The surface that the binder covers on UPF0102 protein GX554_04460, a bacterial protein, takes in one face of a helix, the loop and strand that follow it, and the C-terminal tail. The binder is a 125-residue nanobody (VHH). All structures and binding effects described here, however plausible, are computed predictions rather than measurements.

Target sequence: MDKRSKGAAGEELAVRYLKKRRYKILCRNFRTKSGEIDIIASKNNATVFIEVKLRNSASFGYPYEAVDKTKATHLQKTALAYLIQNNLSESPCKFEIVSILKDGDEYKIDIIPLDL

Starting nanobody sequence: QVQLQESGGGLVQPGGSLRLSCAASGLTLSNYNMGWFRQAPGKEREFVAMILWILGRTDYADSVKGRFTISRDNGKNTVYLQMDSLKPEDTAVYYCAARAGGIGGIRGPSKVDSWGQGTQVTVSS

This is the structural model for those sequences.
Amino acid sequence: MDKRSKGAAGEELAVRYLKKRRYKILCRNFRTKSGEIDIIASKNNATVFIEVKLRNSASFGYPYEAVDKTKATHLQKTALAYLIQNNLSESPCKFEIVSILKDGDEYKIDIIPLDL
Amino acid sequence: QVQLQESGGGLVQPGGSLRLSCAASGLTLSNYNMGWFRQAPGKEREFVAMILWILGRTDYADSVKGRFTISRDNGKNTVYLQMDSLKPEDTAVYYCAARAGGIGGIRGPSKVDSWGQGTQVTVSS
């Protein structure tokens, strides 16, 4: 199975879930030479940088998601580029994960803080 | 609710050092611009140092460059100000400051979302 095909399906689920949770989608698949961000949205006057993670096994007890240092740097550089390009230098910002767990024929979707 | 608690202030001789700490609760440091301001008697609160959420970039007031170092420990949710080569003009109440998000920084008091209660630093013989 092509990872891009699984990522695209997961991204569509994430977008639908985010819209139901009153996020406004600003951009999808924002790319720079430093990296890419799956979804950029706004909620409560903040710019939210979102990574989508599709998982096949249960995850327990995590109030947040951590990433390795290299990924964190790339995400931050990419987010910085977006903020500058869109004149959002004064906007509050946060990073989040949309975690999608496939459980049989169903999906469990959560929004989790991304600790950088 | 965000709470910032400073510690580490005190009396020190010129040329000495102090390390201030700011313990944060109700926020995650990696998503906040953090800073230190100070206020001497009869003066306005002035910017000292900041550390941005994005890439951990730092900046300093000209008067403290090379003598002060801001840093943070996200695991302890704590920001530090290492103050070396202290001078009498550094005498002031030092305040920890926080601002959610943004890349514009936290240089002005009007940009600050949350303040600590302050800790006194006195530099005298």

Residues are numbered sequentially along each chain, not by an antibody numbering scheme. In the starting model, the binder's CDR1 reaches the tail at target D115, while CDR2 lies against the helix (target Q76, K77, L80) and the strand (C93, F95). CDR3 touches the helix and runs along the loop, where binder R99 and K111 form salt bridges with target E90. Each candidate is made from, and compared with, the current lead, which at first is the starting design.

## Candidate 1: S30D, L55Y, I103V

Together, S30D, L55Y and I103V are predicted to destabilize the complex severely. In the lead, S30 (CDR1) hydrogen-bonds to target D115, L55 (CDR2) rests against target Q76 and K77, and I103 (CDR3) against target L80, L83 and S89. The variant cannot be placed reliably on the target. Charge repulsion from D115, a bulky ring against the helix and a shorter hydrophobic side chain are all possible causes, and this candidate does not separate them.

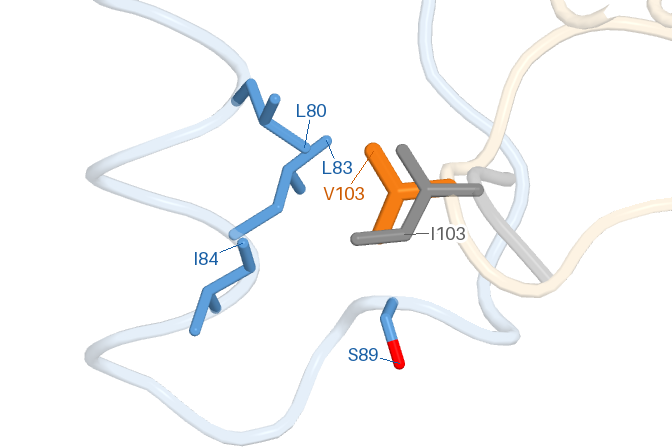
Binder edit I103V beside target L80, L83, I84 and S89, with the old side chain in gray, the new one in orange and target residues in blue. Throughout, dashed lines are the polar contacts of just the one model drawn; the discussion ignores those that don't recur across predictions.

## Candidate 2: I103F

The modelled interaction of the I103F variant loses strength against the current lead. Binder I103 sits against target L80 and L83 and shares a backbone hydrogen bond with target S89; with phenylalanine, no dependable binding arrangement emerges. Both side chains are hydrophobic, so shape probably matters: a flat, rigid ring may not fit where branched isoleucine does.

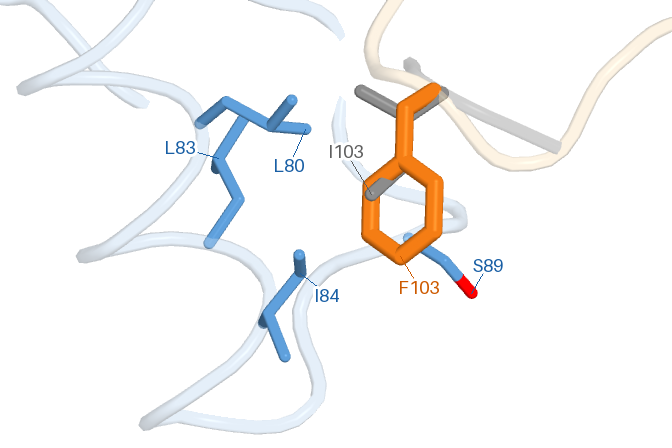
Binder edit I103F with target L80, L83, I84 and S89.

## Candidate 3: S30R

Against the target, the S30R form is expected to perform on a par with the current lead, which is retained. Serine's hydrogen bond to target D115 gives way to simple contact between arginine and the same residue. The opposite charges form no salt bridge in the model, and the serine bond appears to be replaceable.

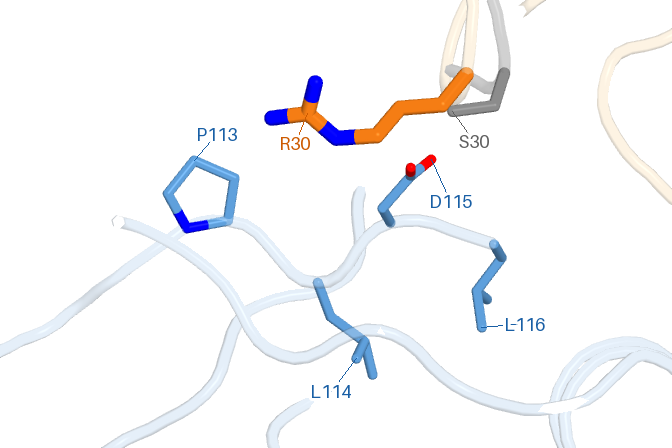
Binder edit S30R with target P113, L114, D115 and L116.

## Candidate 4: G102L

With G102L, predicted binding drops sharply. G102 in CDR3 makes a backbone-to-backbone hydrogen bond with target S91, whereas the leucine variant has no well-defined position on the target. Glycine allows close approach and backbone angles that other residues disfavor, and leucine may remove either advantage.

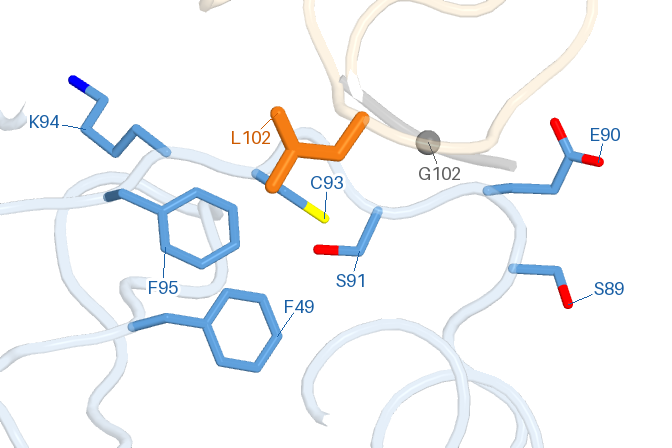
Binder edit G102L, overlaid on the earlier design's pose, with target residues including S89, E90, S91 and C93.

## Candidate 5: T28P, S30A, G101L

The combination of T28P, S30A and G101L strongly destabilizes the computed complex. In the lead's CDR1, T28 grazes target D115 and S30 hydrogen-bonds to it; G101 in CDR3 skims target S91, P92 and C93. The variant's placement is uncertain. Proline restricts the backbone, alanine lacks serine's hydroxyl and leucine adds bulk beside the target, but none can be blamed individually.

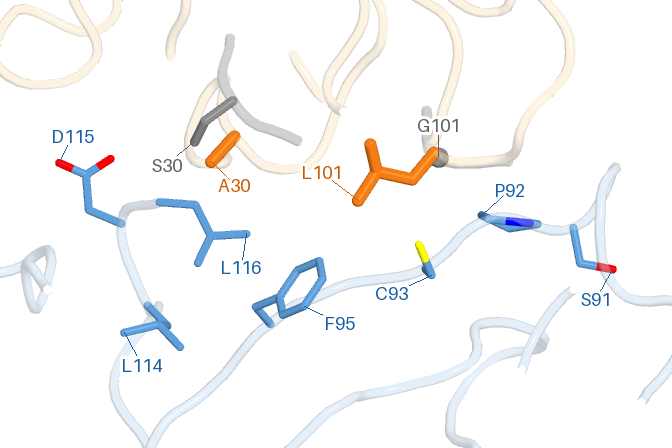
Binder edits G101L and S30A with target residues including S91, P92, C93 and D115.

## Candidate 6: R57G

The R57G variant is predicted to interact more weakly than the current lead. R57 in CDR2 has only a glancing contact with target L80, yet the glycine variant cannot be positioned with confidence. So small a contact does not explain the loss; added flexibility in CDR2 is one possibility.

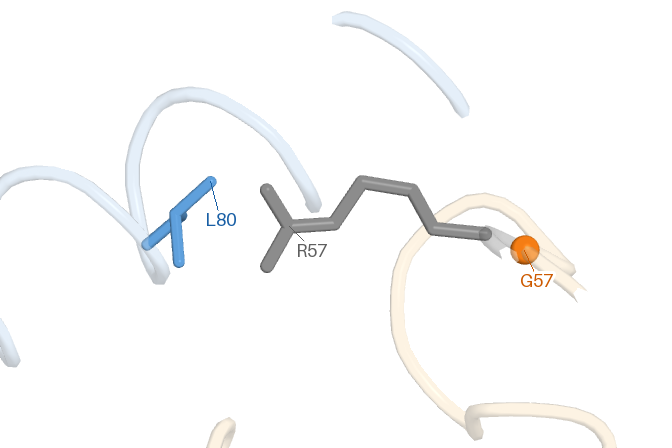
Binder edit R57G with target L80.

## Candidate 7: W53Q

The W53Q form performs far better than the current lead in the prediction, and replaces it. Tryptophan in CDR2 lies against target C93 and F95, while glutamine instead hydrogen-bonds to the backbone of C93. Binder N31 gains contact with target K94, and binder I54 with C93. In CDR3, R99 loses its hydrogen bond to the backbone of target E90, and G104 its backbone bond with target S89.

A strand's exposed backbone offers polar partners, which a slim amide can probably satisfy better than a bulky indole. Removing the ring may also let neighboring binder residues settle closer.

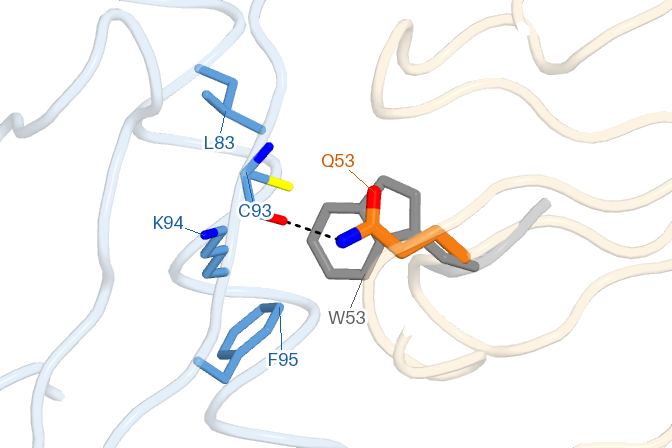
Binder edit W53Q with target L83, C93, K94 and F95.

## Candidate 8: L55T

With L55T, modelled binding falls steeply. In the current lead, L55 lies along target T73, Q76 and K77, and its backbone hydrogen-bonds to Q76. Threonine merely brushes target Q76 and L80. Binder I54 takes over a backbone bond to Q76 and binder A100 gains contact with target P92, but these do not compensate. Leucine's length probably lets it cover the nonpolar parts of these polar helix residues, which short, branched threonine cannot do.

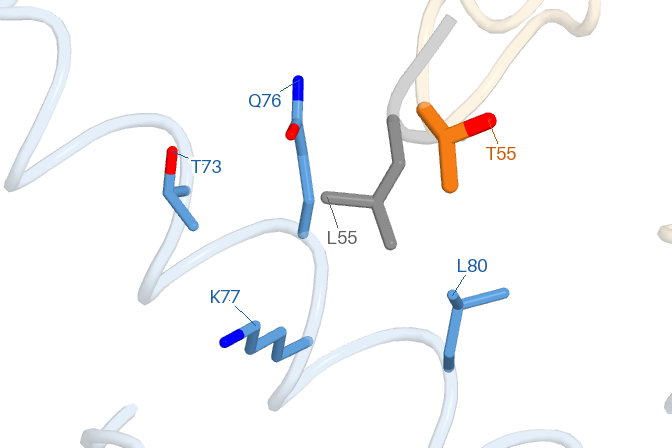
Binder edit L55T with target T73, Q76, K77 and L80.

## Candidate 9: S30Y, L55P, I103V

S30Y, L55P and I103V together are expected to leave the complex much less stable. In the current lead, S30 only grazes target L114, while L55 covers target T73, Q76 and K77, and I103 contacts target L80, L83, I84 and S89. No reliable arrangement is found for the variant. Proline is suspect, since it removes both leucine's reach and a backbone NH, but the other edits may contribute.

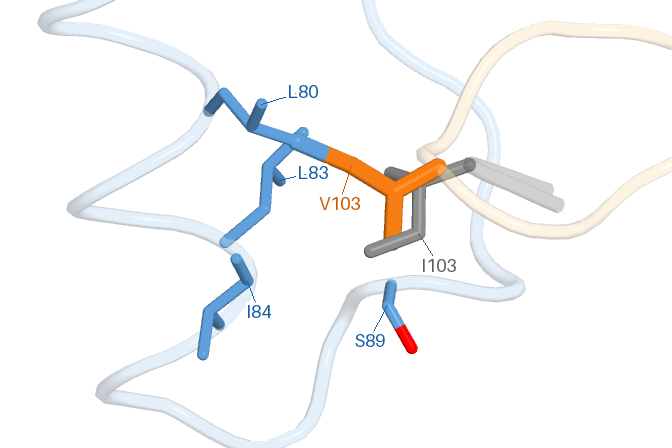
Binder edit I103V with target L80, L83, I84 and S89.

## Candidate 10: A100P

The computed interaction of the A100P variant is far weaker than that of the current lead. Alanine in CDR3 is only just in contact with target P92, and proline sits more fully against it. Binder G101 and G104 gain backbone hydrogen bonds with target C93 and S89, respectively. However, binder I103 loses its backbone bond with S89, and binder L55 its contact with target T73. The rigid ring seems to shift the binder's fit at a cost that the new contacts do not repay.

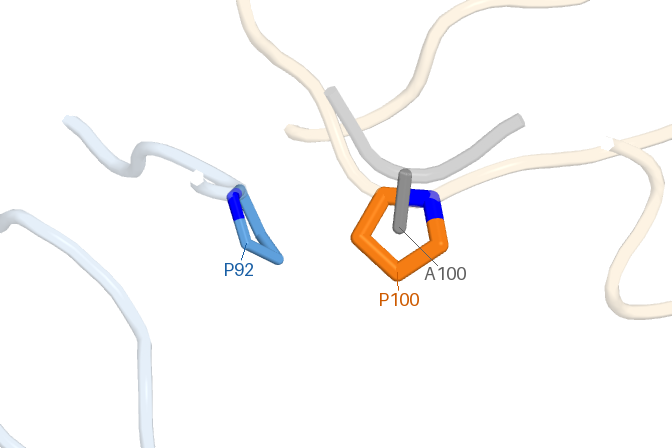
Binder edit A100P with target P92.

## Candidate 11: G102A

Against the target, the G102A form is predicted to do worse than the current lead. Glycine here lightly touches target S89, E90 and S91, while alanine presses against E90. Binder R99 regains its bond to the E90 backbone, A100 meets target P92 and G101 forms a backbone bond with target C93. Meanwhile, binder N31 loses target K94 and binder I103 loses target I84. Even a methyl group appears to reposition CDR3 unfavorably, though the penalty is smaller than with leucine.

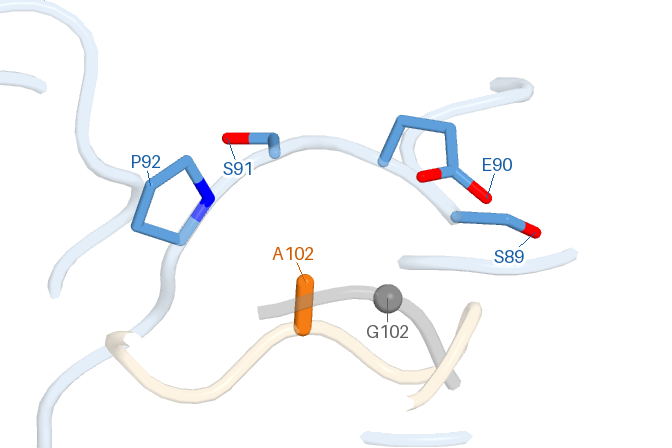
Binder edit G102A with target S89, E90, S91 and P92.

## Candidate 12: I54L

With I54L, predicted binding rises, and the variant becomes the current lead. Isoleucine in CDR2 contacts target Q76, C93 and F95; leucine keeps these and adds L80, while binder A100 gains contact with target P92. The two side chains are the same size, but leucine branches farther from the backbone, which probably suits the largely hydrophobic space between helix and strand.

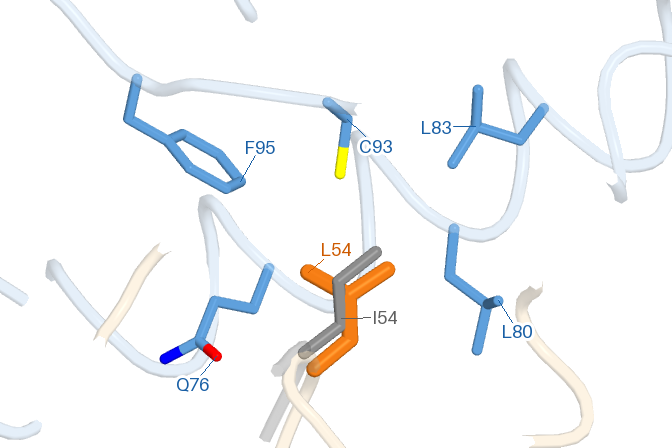
Binder edit I54L with target Q76, L80, L83, C93 and F95.

## Candidate 13: S30Y

S30Y leaves the modelled stability of the complex essentially unchanged, and the edit is not carried forward. In the current lead, S30 has no persistent contact with the target, whereas tyrosine rests against target D115. As with arginine earlier, reaching this aspartate seems to offer little by itself.

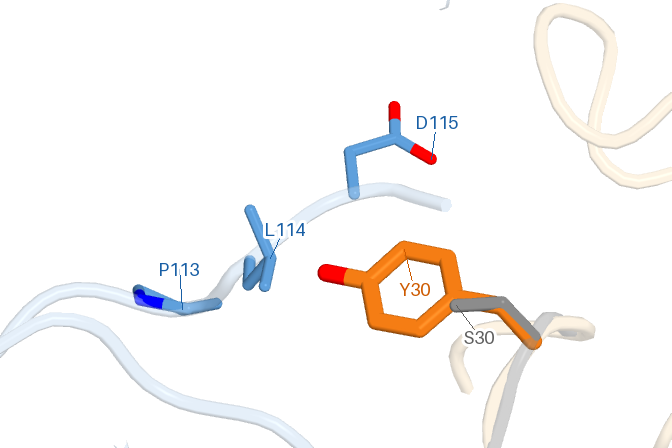
Binder edit S30Y with target P113, L114 and D115.

## Candidate 14: L29I, S30Y, G108D

The variant carrying L29I, S30Y and G108D gains predicted strength over the current lead and succeeds it with all three edits. Y30 again lies against target D115, and the binder's framework residue N74 now contacts D115 as well. Positions 29 (CDR1) and 108 (CDR3) make no lasting target contact before or after. Because S30Y alone is neutral, the gain presumably involves L29I, G108D or a combination of edits, perhaps through loop conformation. The contacts do not settle which.

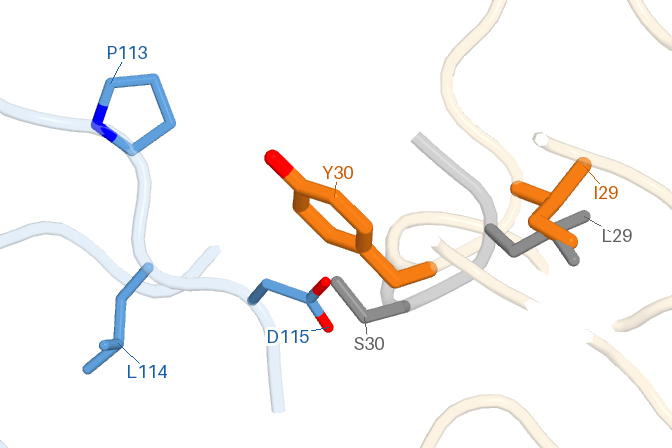
Binder edits S30Y and L29I with target P113, L114 and D115.

## Candidate 15: G102M

The G102M form is computed to perform far worse than the current lead. Glycine skims target S89, E90 and S91; methionine only grazes S89 and S91, and binder I103 loses contact with target I84, as it does with G102A. The long side chain finds no useful surface and probably displaces its neighbor.

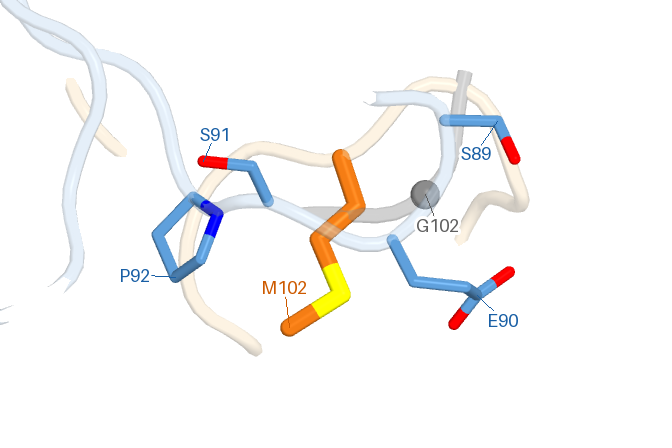
Binder edit G102M with target S89, E90, S91 and P92.

## Candidate 16: G102L

When G102L is introduced into the current lead, expected binding drops heavily. Glycine's light contact with target S89, E90 and S91 gives way to a complex with no trustworthy geometry. The result matches that in the starting design, suggesting that the intervening edits have not made this position any more accommodating.

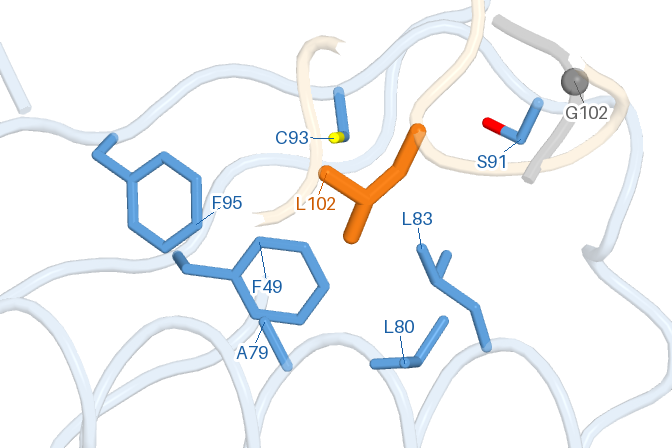
Binder edit G102L, overlaid on the earlier design's pose, with target residues including L80, L83, S91, C93 and F95.

## Candidate 17: Q53S, L55K, A100L

Q53S, L55K and A100L together are predicted to destabilize the complex markedly. In the lead, Q53 bonds to the backbone of target C93, L55 covers target T73, Q76 and K77, and A100 sits against target P92. The variant's position remains unresolved. Serine may be too short to reach the strand, lysine may be repelled by K77 and leucine may crowd P92, but their shares are unknown.

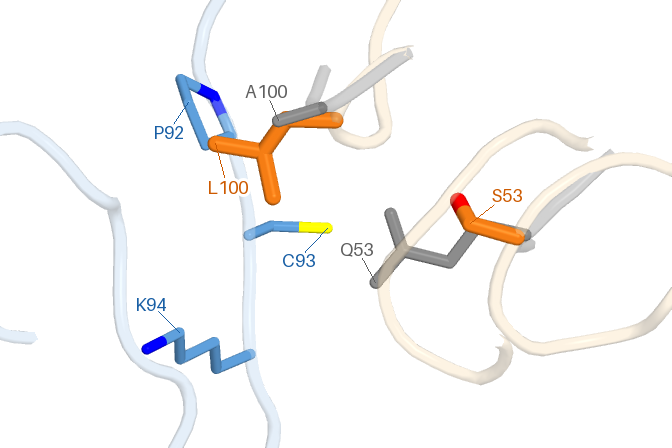
Binder edits A100L and Q53S, overlaid on the earlier design's pose, with target P92, C93 and K94.

## The resulting design

The best design is candidate 14, which carries L29I, S30Y, W53Q, I54L and G108D. It is predicted to bind far better than the starting nanobody, and its interface is modelled with confidence.

Final nanobody sequence: QVQLQESGGGLVQPGGSLRLSCAASGLTIYNYNMGWFRQAPGKEREFVAMILQLLGRTDYADSVKGRFTISRDNGKNTVYLQMDSLKPEDTAVYYCAARAGGIGGIRDPSKVDSWGQGTQVTVSS

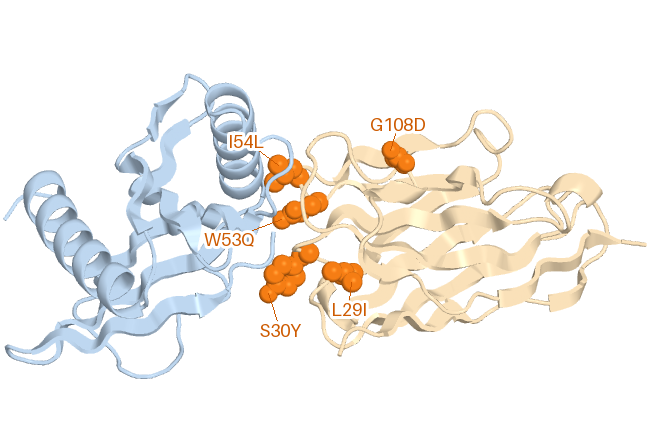
The whole final complex, with the target in pale blue, the binder in pale orange and side chains that differ from the start as orange spheres.

## What the predictions favor against this target

The predictions favor aliphatic binder side chains along the target helix: leucine at 54 bridging Q76 and L80 to the strand's C93 and F95, leucine at 55 covering T73, Q76 and K77, and isoleucine at 103 against L80, L83 and I84, with its backbone bonded to S89. At binder position 53 they favor glutamine, which hydrogen-bonds to the target's C93 backbone, over tryptophan.

Along the target loop, the preferred CDR3 keeps glycine at 102 and alanine at 100, next to target P92. Binder R99 and K111 supply salt bridges to target E90, although neither is tested by an edit. At the tail, binder Y30 and N74 meet target D115, with N74 hydrogen-bonding to it. Position 30 appears tolerant of serine, arginine or tyrosine, and I29 and D108 are supported only as a set with Y30.

The changes to avoid are added bulk at binder position 102, proline at 100, threonine at 55, phenylalanine at 103 and glycine at 57. New contacts are not favored for their own sake when they appear to unsettle the binder's fit against the helix.